The target is an archaeal 2-phospho-L-lactate guanylyltransferase.

Target sequence: MKILIPFDGRNPKTRLSQTLSPEERSEFSAAMLEDVLDAIPSDSLDPEVVTTEPFDRDPGVETSTSSEPLNSVVNSYIDSTVPVAVVMADLPLIRTEQVERLLETPGDVVLAPGIGGGTNALVVRNQSFSVDYHGVSVRDHQRIARNRGLSTTKVDSYRLGLDVDEPSDLIEVLLHSSGRAADWLESNGFEIVEPGGRPTVARESD

Starting minibinder: GEISPEEAEELEAVYFAVLGILKVMEENGISENSEAFQQLLRVLKILKRDIKEYRRRNRDRDRDNDRDRWRDRDRDRDRDR

Co-folded model of the target and the binder:
Amino acid sequence: MKILIPFDGRNPKTRLSQTLSPEERSEFSAAMLEDVLDAIPSDSLDPEVVTTEPFDRDPGVETSTSSEPLNSVVNSYIDSTVPVAVVMADLPLIRTEQVERLLETPGDVVLAPGIGGGTNALVVRNQSFSVDYHGVSVRDHQRIARNRGLSTTKVDSYRLGLDVDEPSDLIEVLLHSSGRAADWLESNGFEIVEPGGRPTVARESD
Amino acid sequence: GEISPEEAEELEAVYFAVLGILKVMEENGISENSEAFQQLLRVLKILKRDIKEYRRRNRDRDRDNDRDRWRDRDRDRDRDR
């Protein structure tokens, strides 16, 4: 099965700009991409990283670059190839178990919602579907499928549901992951602290 | 609904407690597909949604009008030169 992993190599994760420099945001986003790729066995599946500009790292899988909007890129794959899956690159907690659960769940359109209501992953098995990625896109994708007479199934998972987008998400990476994104945070001075008994993330820089 | 700063702090404390329970359950081999895990996941999602809604409203109240909000969004979209 073709699995698309969209990756913005240009100026990723600007909501982390209060915490991470532009170079650090690039490194951390790449570490999260590697965590997602590590969850996808490339010997049995067909992962492809799709980037907005040439990627200066080697992800070890097929990579393509496109200047088209994300919707257009994904919809062109749906038009030519089903089944096709899309897994976002900022899901550093996922494991192979979550990928397998996603791909084994039946339905014309399988949706893995983000905790905030976005579409963190999906599987499309019918060429009549099209994606429309916006902020709270899970409901929009359900509506698109319904209006076209397609079935939808949701995969509710904490590990698929946690996209890392803002500083408050970093603690969940450190608490629930031992992957490359977590290692990157630790190597860059991030640690969990519990002032007043509440866990939060602090940074030992300098 | 509308929650107070004190209520928001309490919800955040409960959020991290639930997250800690999920971590312990996982460490003890409880599948995330289990009914118990799924029930706690639903609670976690509700708490995170309510906390994010509180933070969003307080950012909007603390800022000069829509201009600051549009600048943040424009930065996410405007990175080509």
């Amino acid at each position: 099965m073709k699995i698309l992993i969209p990756f913005d190599g240009r100026n990723p994760k600007t909501r982390l700009s209060q915490t991470l420099s532009p170079e650090e945001r690039s490194e951390f986003s790449a570490a999260m991409l590697e965590d997602v790729l590590d969850a996808i066995p490339s010997d049995s599946l067909d992962p492809e990283v799709v980037t907005t500009e040439p990627f200066d790292r080697d992800p070890g899988v097929e990579t393509s670059t496109s200047s088209e909007p994300l919707n257009s890129v994904v919809n062109s794959y749906i038009d030519s190839t089903v089944p096709v899956a899309v897994v976002m690159a900022d899901l550093p907690l996922i494991r192979t178990e979550q990928v397998e659960r996603l791909l084994e769940t039946p339905g014309d359109v399988v949706l893995a919602p983000g905790i905030g209501g976005g579409t963190n992953a999906l599987v499309v098995r019918n060429q009549s579907f099209s994606v429309d990625y916006h902020g709270v896109s899970v409901r929009d994708h359900q509506r698109i499928a319904r209006n076209r007479g397609l079935s939808t199934t949701k995969v509710d998972s904490y590990r698929l549901g946690l996209d890392v987008d803002e500083p408050s998400d970093l603690i969940e990476v450190l608490l629930h992951s031992s992957g490359r994104a977590a290692d990157w945070l630790e190597s860059n001075g991030f640690e969990i602290v519990e002032p007043g008994g509440r866990p939060t993330v602090a940074r030992e820089s300098d | 609904g509308e929650i107070s700063p004190e209520e928001a702090e309490e919800l955040e404390a409960v959020y991290f407690a639930v997250l800690g329970i999920l971590k312990v359950m996982e460490e003890n081999g409880i599948s995330e597909n289990s009914e118990a895990f799924q029930q706690l996941l639903r609670v976690l999602k509700i708490l995170k949604r309510d906390i994010k809604e509180y933070r969003r409203r307080n950012r909007d109240r603390d800022r000069d009008n829509d201009r600051d909000r549009w600048r943040d969004r424009d930065r996410d979209r405007d990175r080509d030169r």

Everything said here about structures and binding comes from computational prediction, not measurement.

Problem: Binder Leu41, in helix 2, rests against target Asp156, Ser157 and Tyr158. What does Leu41Asn do?

Solution: It is predicted to improve binding, and this mutant becomes the parent. Asn41 touches only target Tyr158, and the binder shifts, bringing its Leu19 against target Leu175. A small polar side chain may suit this partly polar patch.

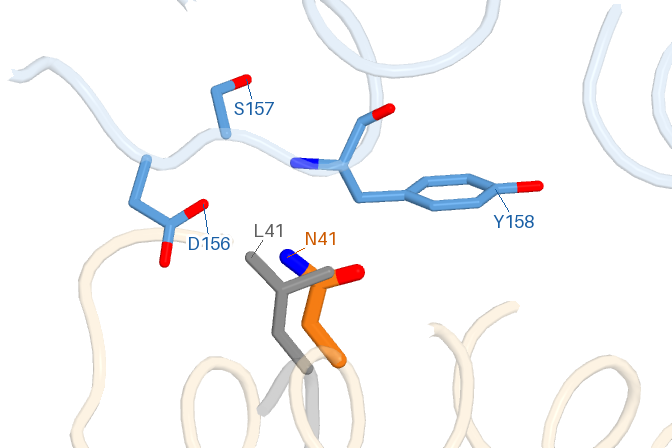
Leu41Asn, with the old side chain gray, the new one orange, and target Asp156, Ser157 and Tyr158 blue. The close-ups each come from a single predicted structure, whose polar contacts are dashed; the text follows the consensus of the predictions, so the two can differ.

Problem: In the binder's loops, Ser31 grazes target Glu97, Glu32 pairs with target Arg101 and hydrogen-bonds to Gln98 and Ser157, and binder Asp68 has no stable partner. How does Ser31Ala+Glu32Gln+Asp68Gly fare?

Solution: It is predicted to impair binding severely. No reliable pose emerges. Losing the charge of Glu32 is a plausible cause, though not an isolated one.

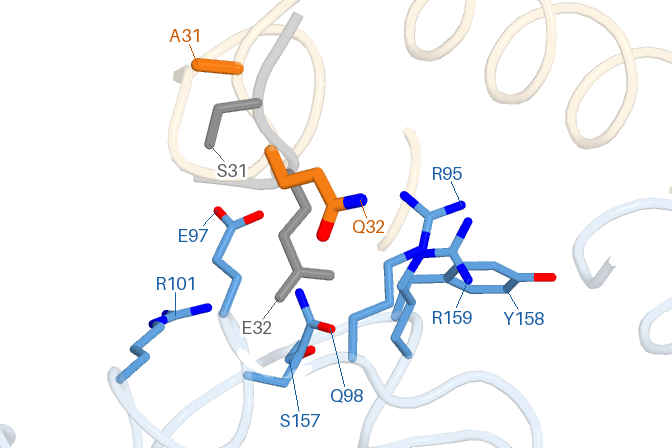
Glu32Gln and Ser31Ala overlaid on the parent's pose, near target Glu97, Gln98, Arg101 and Ser157.

Problem: Binder Asp66 pairs with target Arg15, binder Arg67 is free, and binder Arg73 brushes target Arg10. What follows from Asp66Val+Arg67Tyr+Arg73Tyr, in helices 3 and 4?

Solution: Predicted binding is essentially unchanged, so the parent stays. None of the new residues holds the target, suggesting that the old contacts are dispensable.

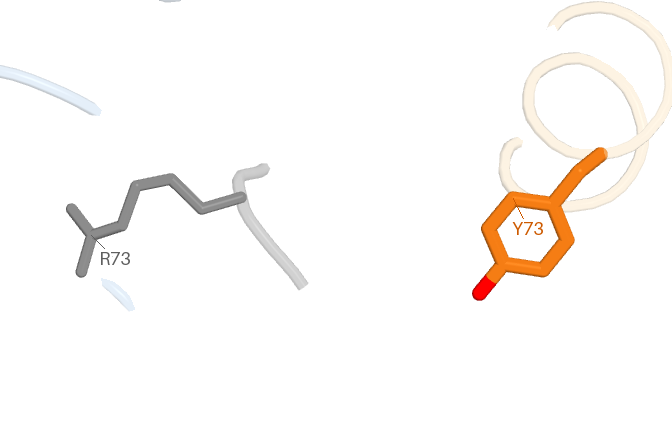
Arg73Tyr, with the parent overlaid on the new pose and no target residue nearby.

Problem: Binder Glu26, in helix 1, forms a salt bridge with target Arg159. What happens with Glu26Phe?

Solution: The mutation is predicted to destabilize the complex. The ring lies against target Tyr158 and Arg159, but this packing apparently cannot replace the charge pair.

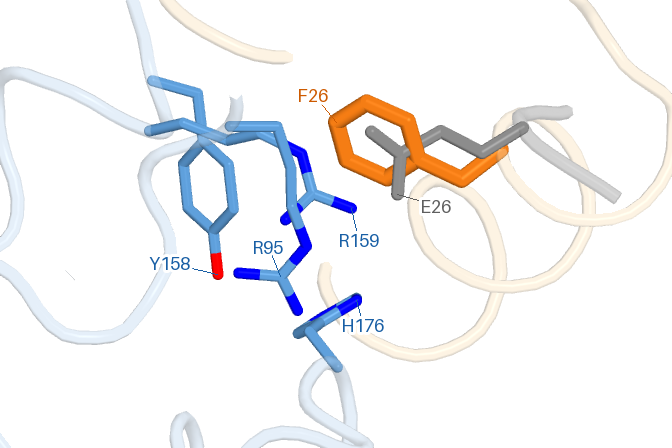
Glu26Phe beside target Arg95, Tyr158 and Arg159.

Problem: In helix 2, Leu44 touches target Tyr158, while Lys48 lies along target Ile115 and pairs with Asp169 and Glu172. Binder Arg73 skims target Arg10. What about Leu44His+Lys48Ile+Arg73Gln?

Solution: This mutant is predicted to impair binding. His44 adds a hydrogen bond to target Glu172, Ile48 retains only target Ile115, and Gln73 is free. The lost salt bridges probably outweigh the gain.

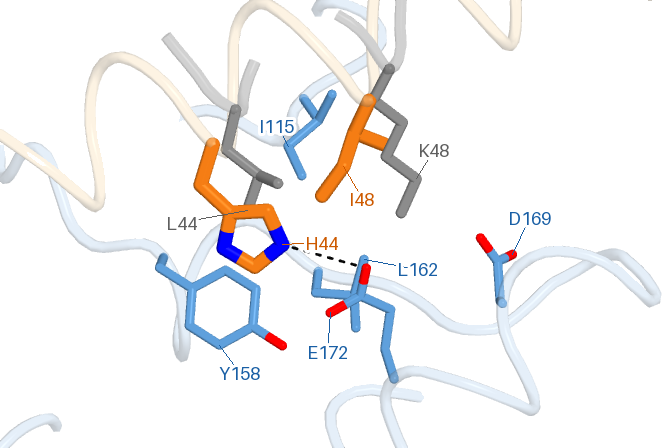
Lys48Ile and Leu44His with target Ile115, Tyr158, Asp169 and Glu172.

Problem: Binder Trp70, in a loop, nestles among target Pro6, Asp8, Thr52 and Leu70. Binder Asp64 touches target Arg15, and binder Arg71 grazes target Thr52. What does Asp64Tyr+Trp70Val+Arg71Asn do?

Solution: It is predicted to destabilize the complex. Val70 only brushes target Glu68 and Leu70, and the other two lose contact. Valine may be too small to cover the tryptophan's patch.

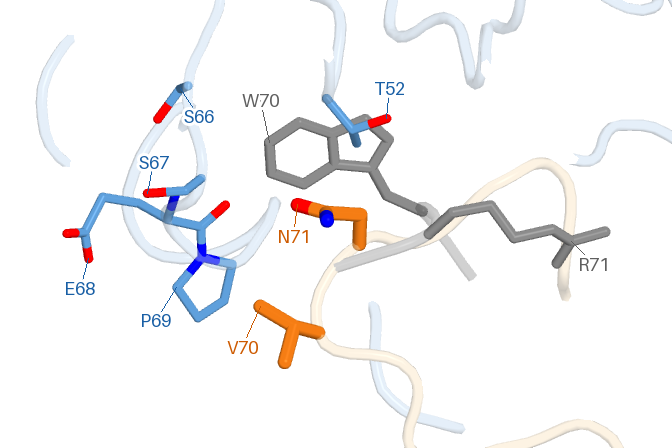
Trp70Val and Arg71Asn near target Thr52 and Glu68, with the parent overlaid on the new pose.

Problem: In helix 1, Leu19 meets target Tyr158, Glu172 and Leu175, and binder Glu26 pairs with target Arg159. Binder Arg73 still skims target Arg10. How does Leu19Met+Glu26Arg+Arg73Tyr compare?

Solution: The combination is predicted to impair binding greatly, and the binder cannot be placed with confidence. Repulsion between Arg26 and target Arg159 is one possible reason.

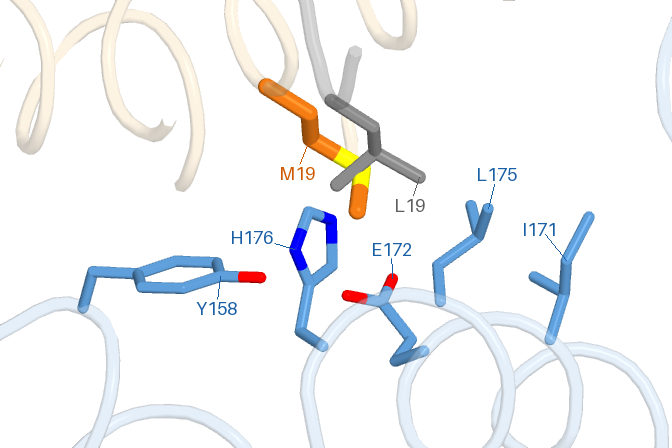
Leu19Met among target Tyr158, Glu172, Leu175 and His176.

Problem: Binder Arg73, in helix 4, makes only glancing contact with target Arg10. What comes of Arg73Pro?

Solution: Predicted stability stays about level, and the mutation is not kept. Pro73 grazes target Pro69 instead. Proline often disrupts helices, so this tolerance suggests the position contributes little.

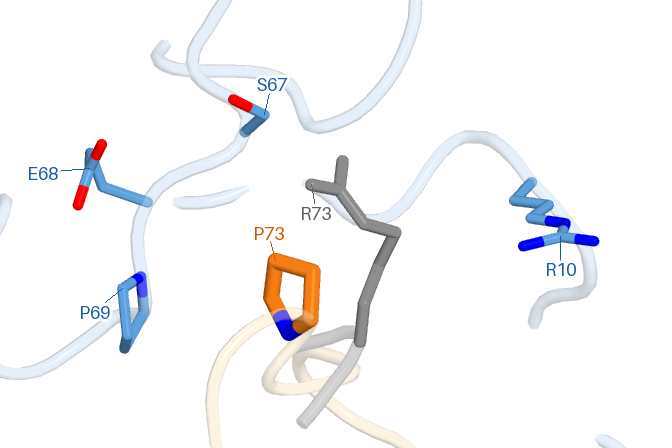
Arg73Pro near target Arg10 and Pro69.

Problem: In helix 2, Lys45 touches target Ile115 and pairs with Asp156, while binder Lys52 pairs with target Asp169. In helix 4, Arg75 engages target Asp132 and His134. What does Lys45Phe+Lys52Arg+Arg75Gly do?

Solution: It is predicted to stabilize the complex and becomes the parent. Phe45 settles against target Ile115, Ser157 and Gly161, Arg52 bridges target Asp163 and Asp169, and Gly75 loses contact. An aromatic ring on an uncharged patch and an arginine spanning two acids could both help, but their effects are not separated.

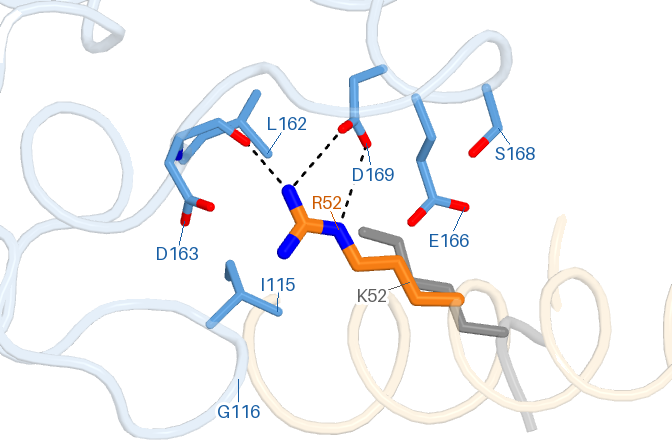
Lys52Arg with target Ile115, Asp163, Glu166 and Asp169.

Problem: Binder Lys23 and Leu44 touch target His176 and Tyr158, respectively, and binder Arg59 pairs with target Glu166. What follows from Lys23Leu+Leu44Arg+Arg59Lys?

Solution: These mutations are predicted to destabilize the complex sharply. Leu23 adds contact with target Leu175, Arg44 pairs with target Glu172, and Lys59 disengages. Binder Tyr15 loses contacts with target Tyr158 and Glu172, so the long, charged Arg44 may disturb its neighbors.

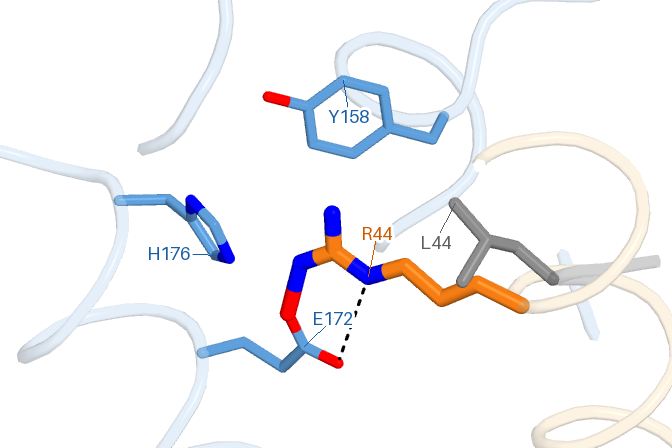
Leu44Arg with target Tyr158, Glu172 and His176.

Problem: Binder Lys48 now touches target Ile115 and Leu162, hydrogen-bonds to the Ser168 backbone, and pairs with Asp169 and Glu172. What does Lys48Arg do?

Solution: It is predicted to impair binding severely. Arg48 keeps both salt bridges but loses target Leu162 and Ser168 as the binder shifts. Charge alone seems insufficient: the site probably fits lysine's slimmer tip better.

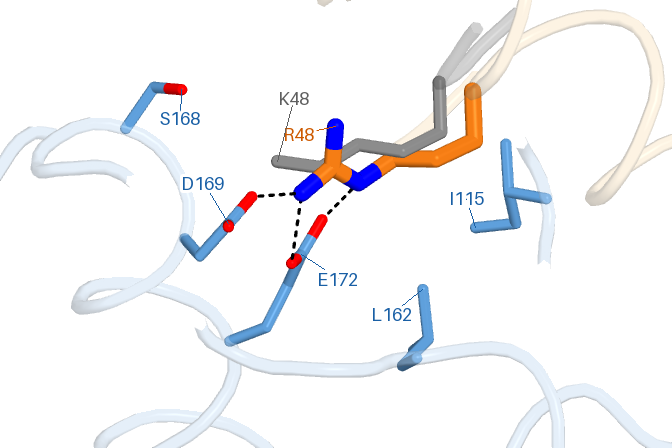
Lys48Arg with target Leu162, Ser168, Asp169 and Glu172.

Problem: Binder Phe16 covers target Ile171, Leu175 and Pro199; binder Leu19 meets target Tyr158 and His176; binder Phe45 occupies the target's Ile115 patch. How does Phe16Tyr+Leu19Thr+Phe45Lys fare?

Solution: The mutant is predicted to impair binding. Tyr16 and Thr19 keep their partners, while Lys45 trades the patch for a salt bridge to target Asp156. Lost aromatic packing is a likely cost.

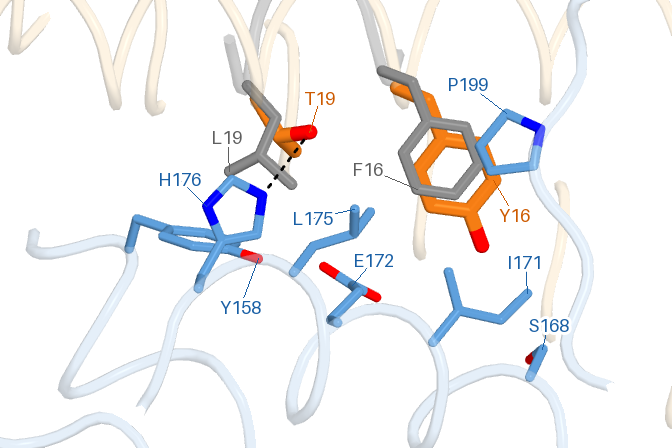
Phe16Tyr and Leu19Thr with target Tyr158, Ile171, His176 and Pro199.

Problem: Binder Glu26 still pairs with target Arg159. What happens with Glu26Leu?

Solution: It is predicted to destabilize the complex greatly. The binder adopts a different pose, with Leu26 against target Leu175. The salt bridge may therefore help set the binder's orientation.

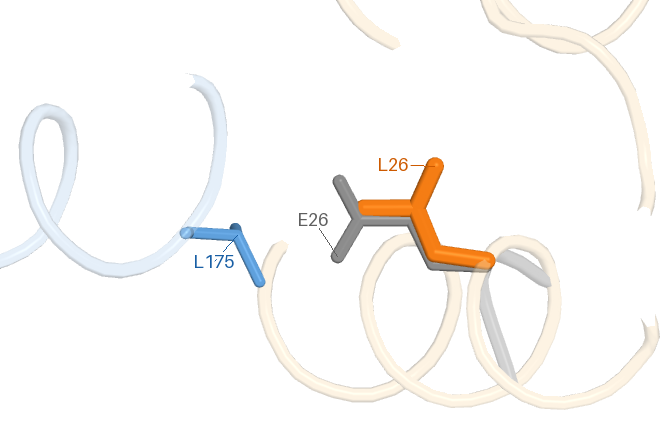
Glu26Leu near target Leu175, with the parent overlaid on the new pose.

Problem: Binder Glu9 leans on target Arg198, Phe45 covers target Ile115, Ser157 and Gly161, and binder Arg49 grazes that Ile115. What about Glu9Leu+Phe45Gln+Arg49Ala?

Solution: Together they are predicted to impair binding markedly. Leu9 and Ala49 preserve their contacts, whereas Gln45 reaches only target Ile115. Suspicion again falls on the missing ring, though the other mutations may contribute.

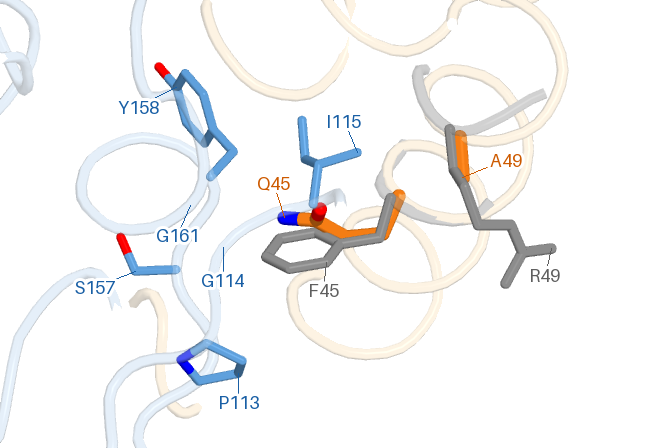
Phe45Gln and Arg49Ala with target Ile115, Ser157 and Gly161.

Problem: Binder Lys23, in helix 1, lies against target His176, while binder Phe37 and Asp74 have no lasting target contact. What does Lys23Val+Phe37Tyr+Asp74His do?

Solution: It is predicted to improve binding and becomes the parent. Val23 keeps target His176, and His74 remains free. Tyr37, in helix 2, now meets target Tyr158, to which binder Glu26 gains a hydrogen bond. Enclosing that ring more fully may explain the gain, though no single mutation can be credited.

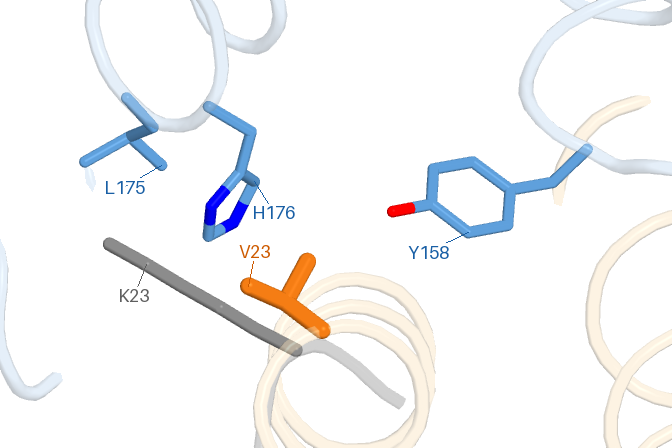
Lys23Val with target Tyr158, Leu175 and His176.

Problem: Binder Glu26 now holds target Tyr158 and Arg159, binder Asp60 is free, and binder Arg67 skims target Gly135. What follows from Glu26Arg+Asp60Ser+Arg67Leu?

Solution: The set is predicted to destabilize the complex severely. Arg26 moves to target Leu174, Leu175 and Glu186, while binder Ser60 and Leu67 find no partner. The charge reversal probably displaces helix 1.

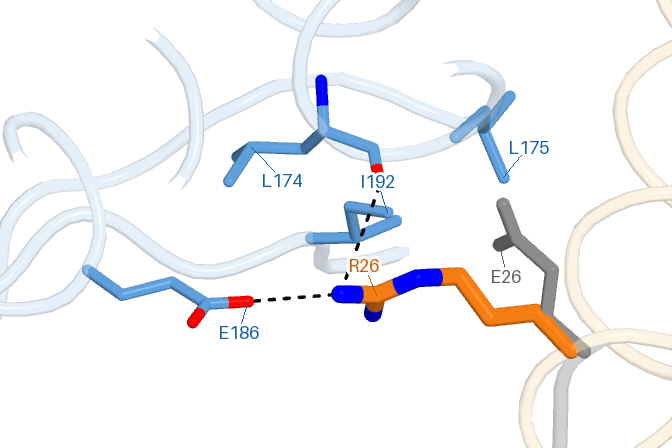
Glu26Arg near target Leu174, Leu175 and Glu186, with the parent overlaid on the new pose.

Problem: Binder Asn41 touches target Ser157 and hydrogen-bonds to the Tyr158 backbone. Binder Lys48 bridges target Asp169 and Glu172, and binder Arg69 brushes target Asp8. How does Asn41Ala+Lys48Tyr+Arg69Ser compare?

Solution: It is predicted to impair binding drastically. With no trustworthy pose, new contacts cannot be read, but removing polar anchors at both 41 and 48 is a plausible cause.

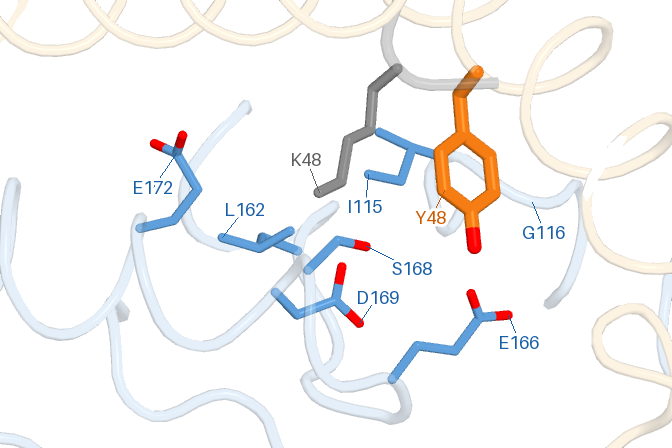
Lys48Tyr with target Ile115, Leu162, Asp169 and Glu172.

Problem: Binder Glu9 touches target Arg198, Asn33 hydrogen-bonds to target Arg101, and Phe45 spans target Ile115, Ser157, Tyr158 and Gly161. What does Glu9Gln+Asn33Tyr+Phe45Val do?

Solution: It is predicted to destabilize the complex. Gln9 keeps its partner, Tyr33 exchanges the hydrogen bond for packing, and Val45 reaches only target Ile115. Valine seems too short to fill this patch.

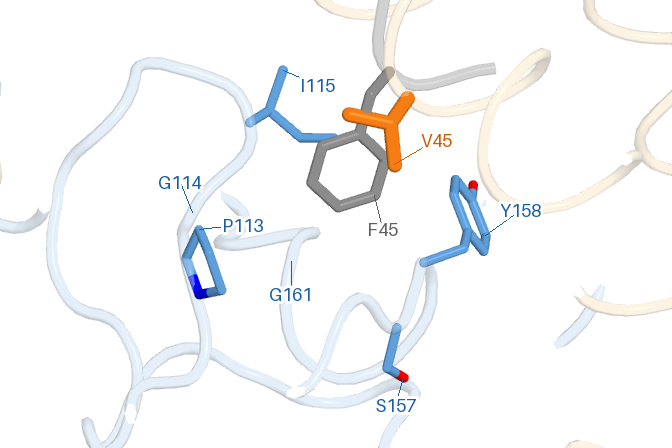
Phe45Val with target Ile115, Ser157, Tyr158 and Gly161.

The best design carries Lys23Val+Phe37Tyr+Leu41Asn+Lys45Phe+Lys52Arg+Asp74His+Arg75Gly. Its interface is confidently modelled, and it is predicted to bind far better than the starting design.

Final sequence: GEISPEEAEELEAVYFAVLGILVVMEENGISENSEAYQQLNRVLFILKRDIREYRRRNRDRDRDNDRDRWRDRHGDRDRDR

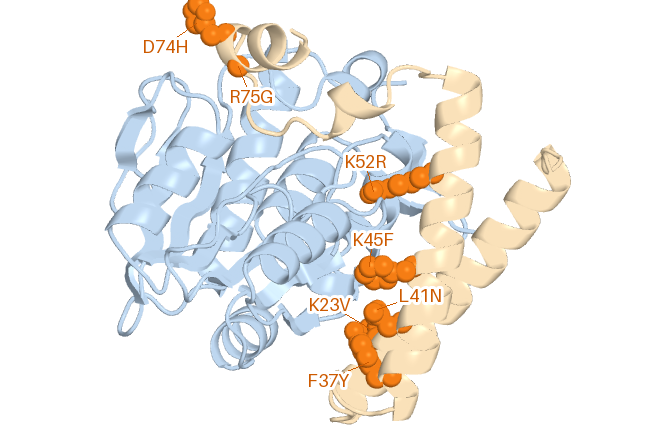
The final complex, with the target pale blue, the binder pale orange and the mutated side chains as orange spheres.

The predictions favor a binder whose first two helices surround target Tyr158, here using Leu19, Leu22, Glu26, Tyr37, Leu44 and Phe45. Single mutations give the clearest preferences: glutamate at binder position 26 facing target Arg159, asparagine over leucine at 41, and lysine at 48 facing target Asp169 and Glu172.

Combined mutations suggest, less firmly, an aromatic ring at binder position 45, arginine at 52 for target Asp163 and Asp169, an acid at 32 for target Arg101, and tryptophan at 70. Binder Phe16 covers the nonpolar surface of target Ile171, Leu175 and Pro199.

The predictions disfavor hydrophobic or positive residues at 26, replacing Lys48 even with arginine, and probably polar residues at 44 or removing the ring at 45.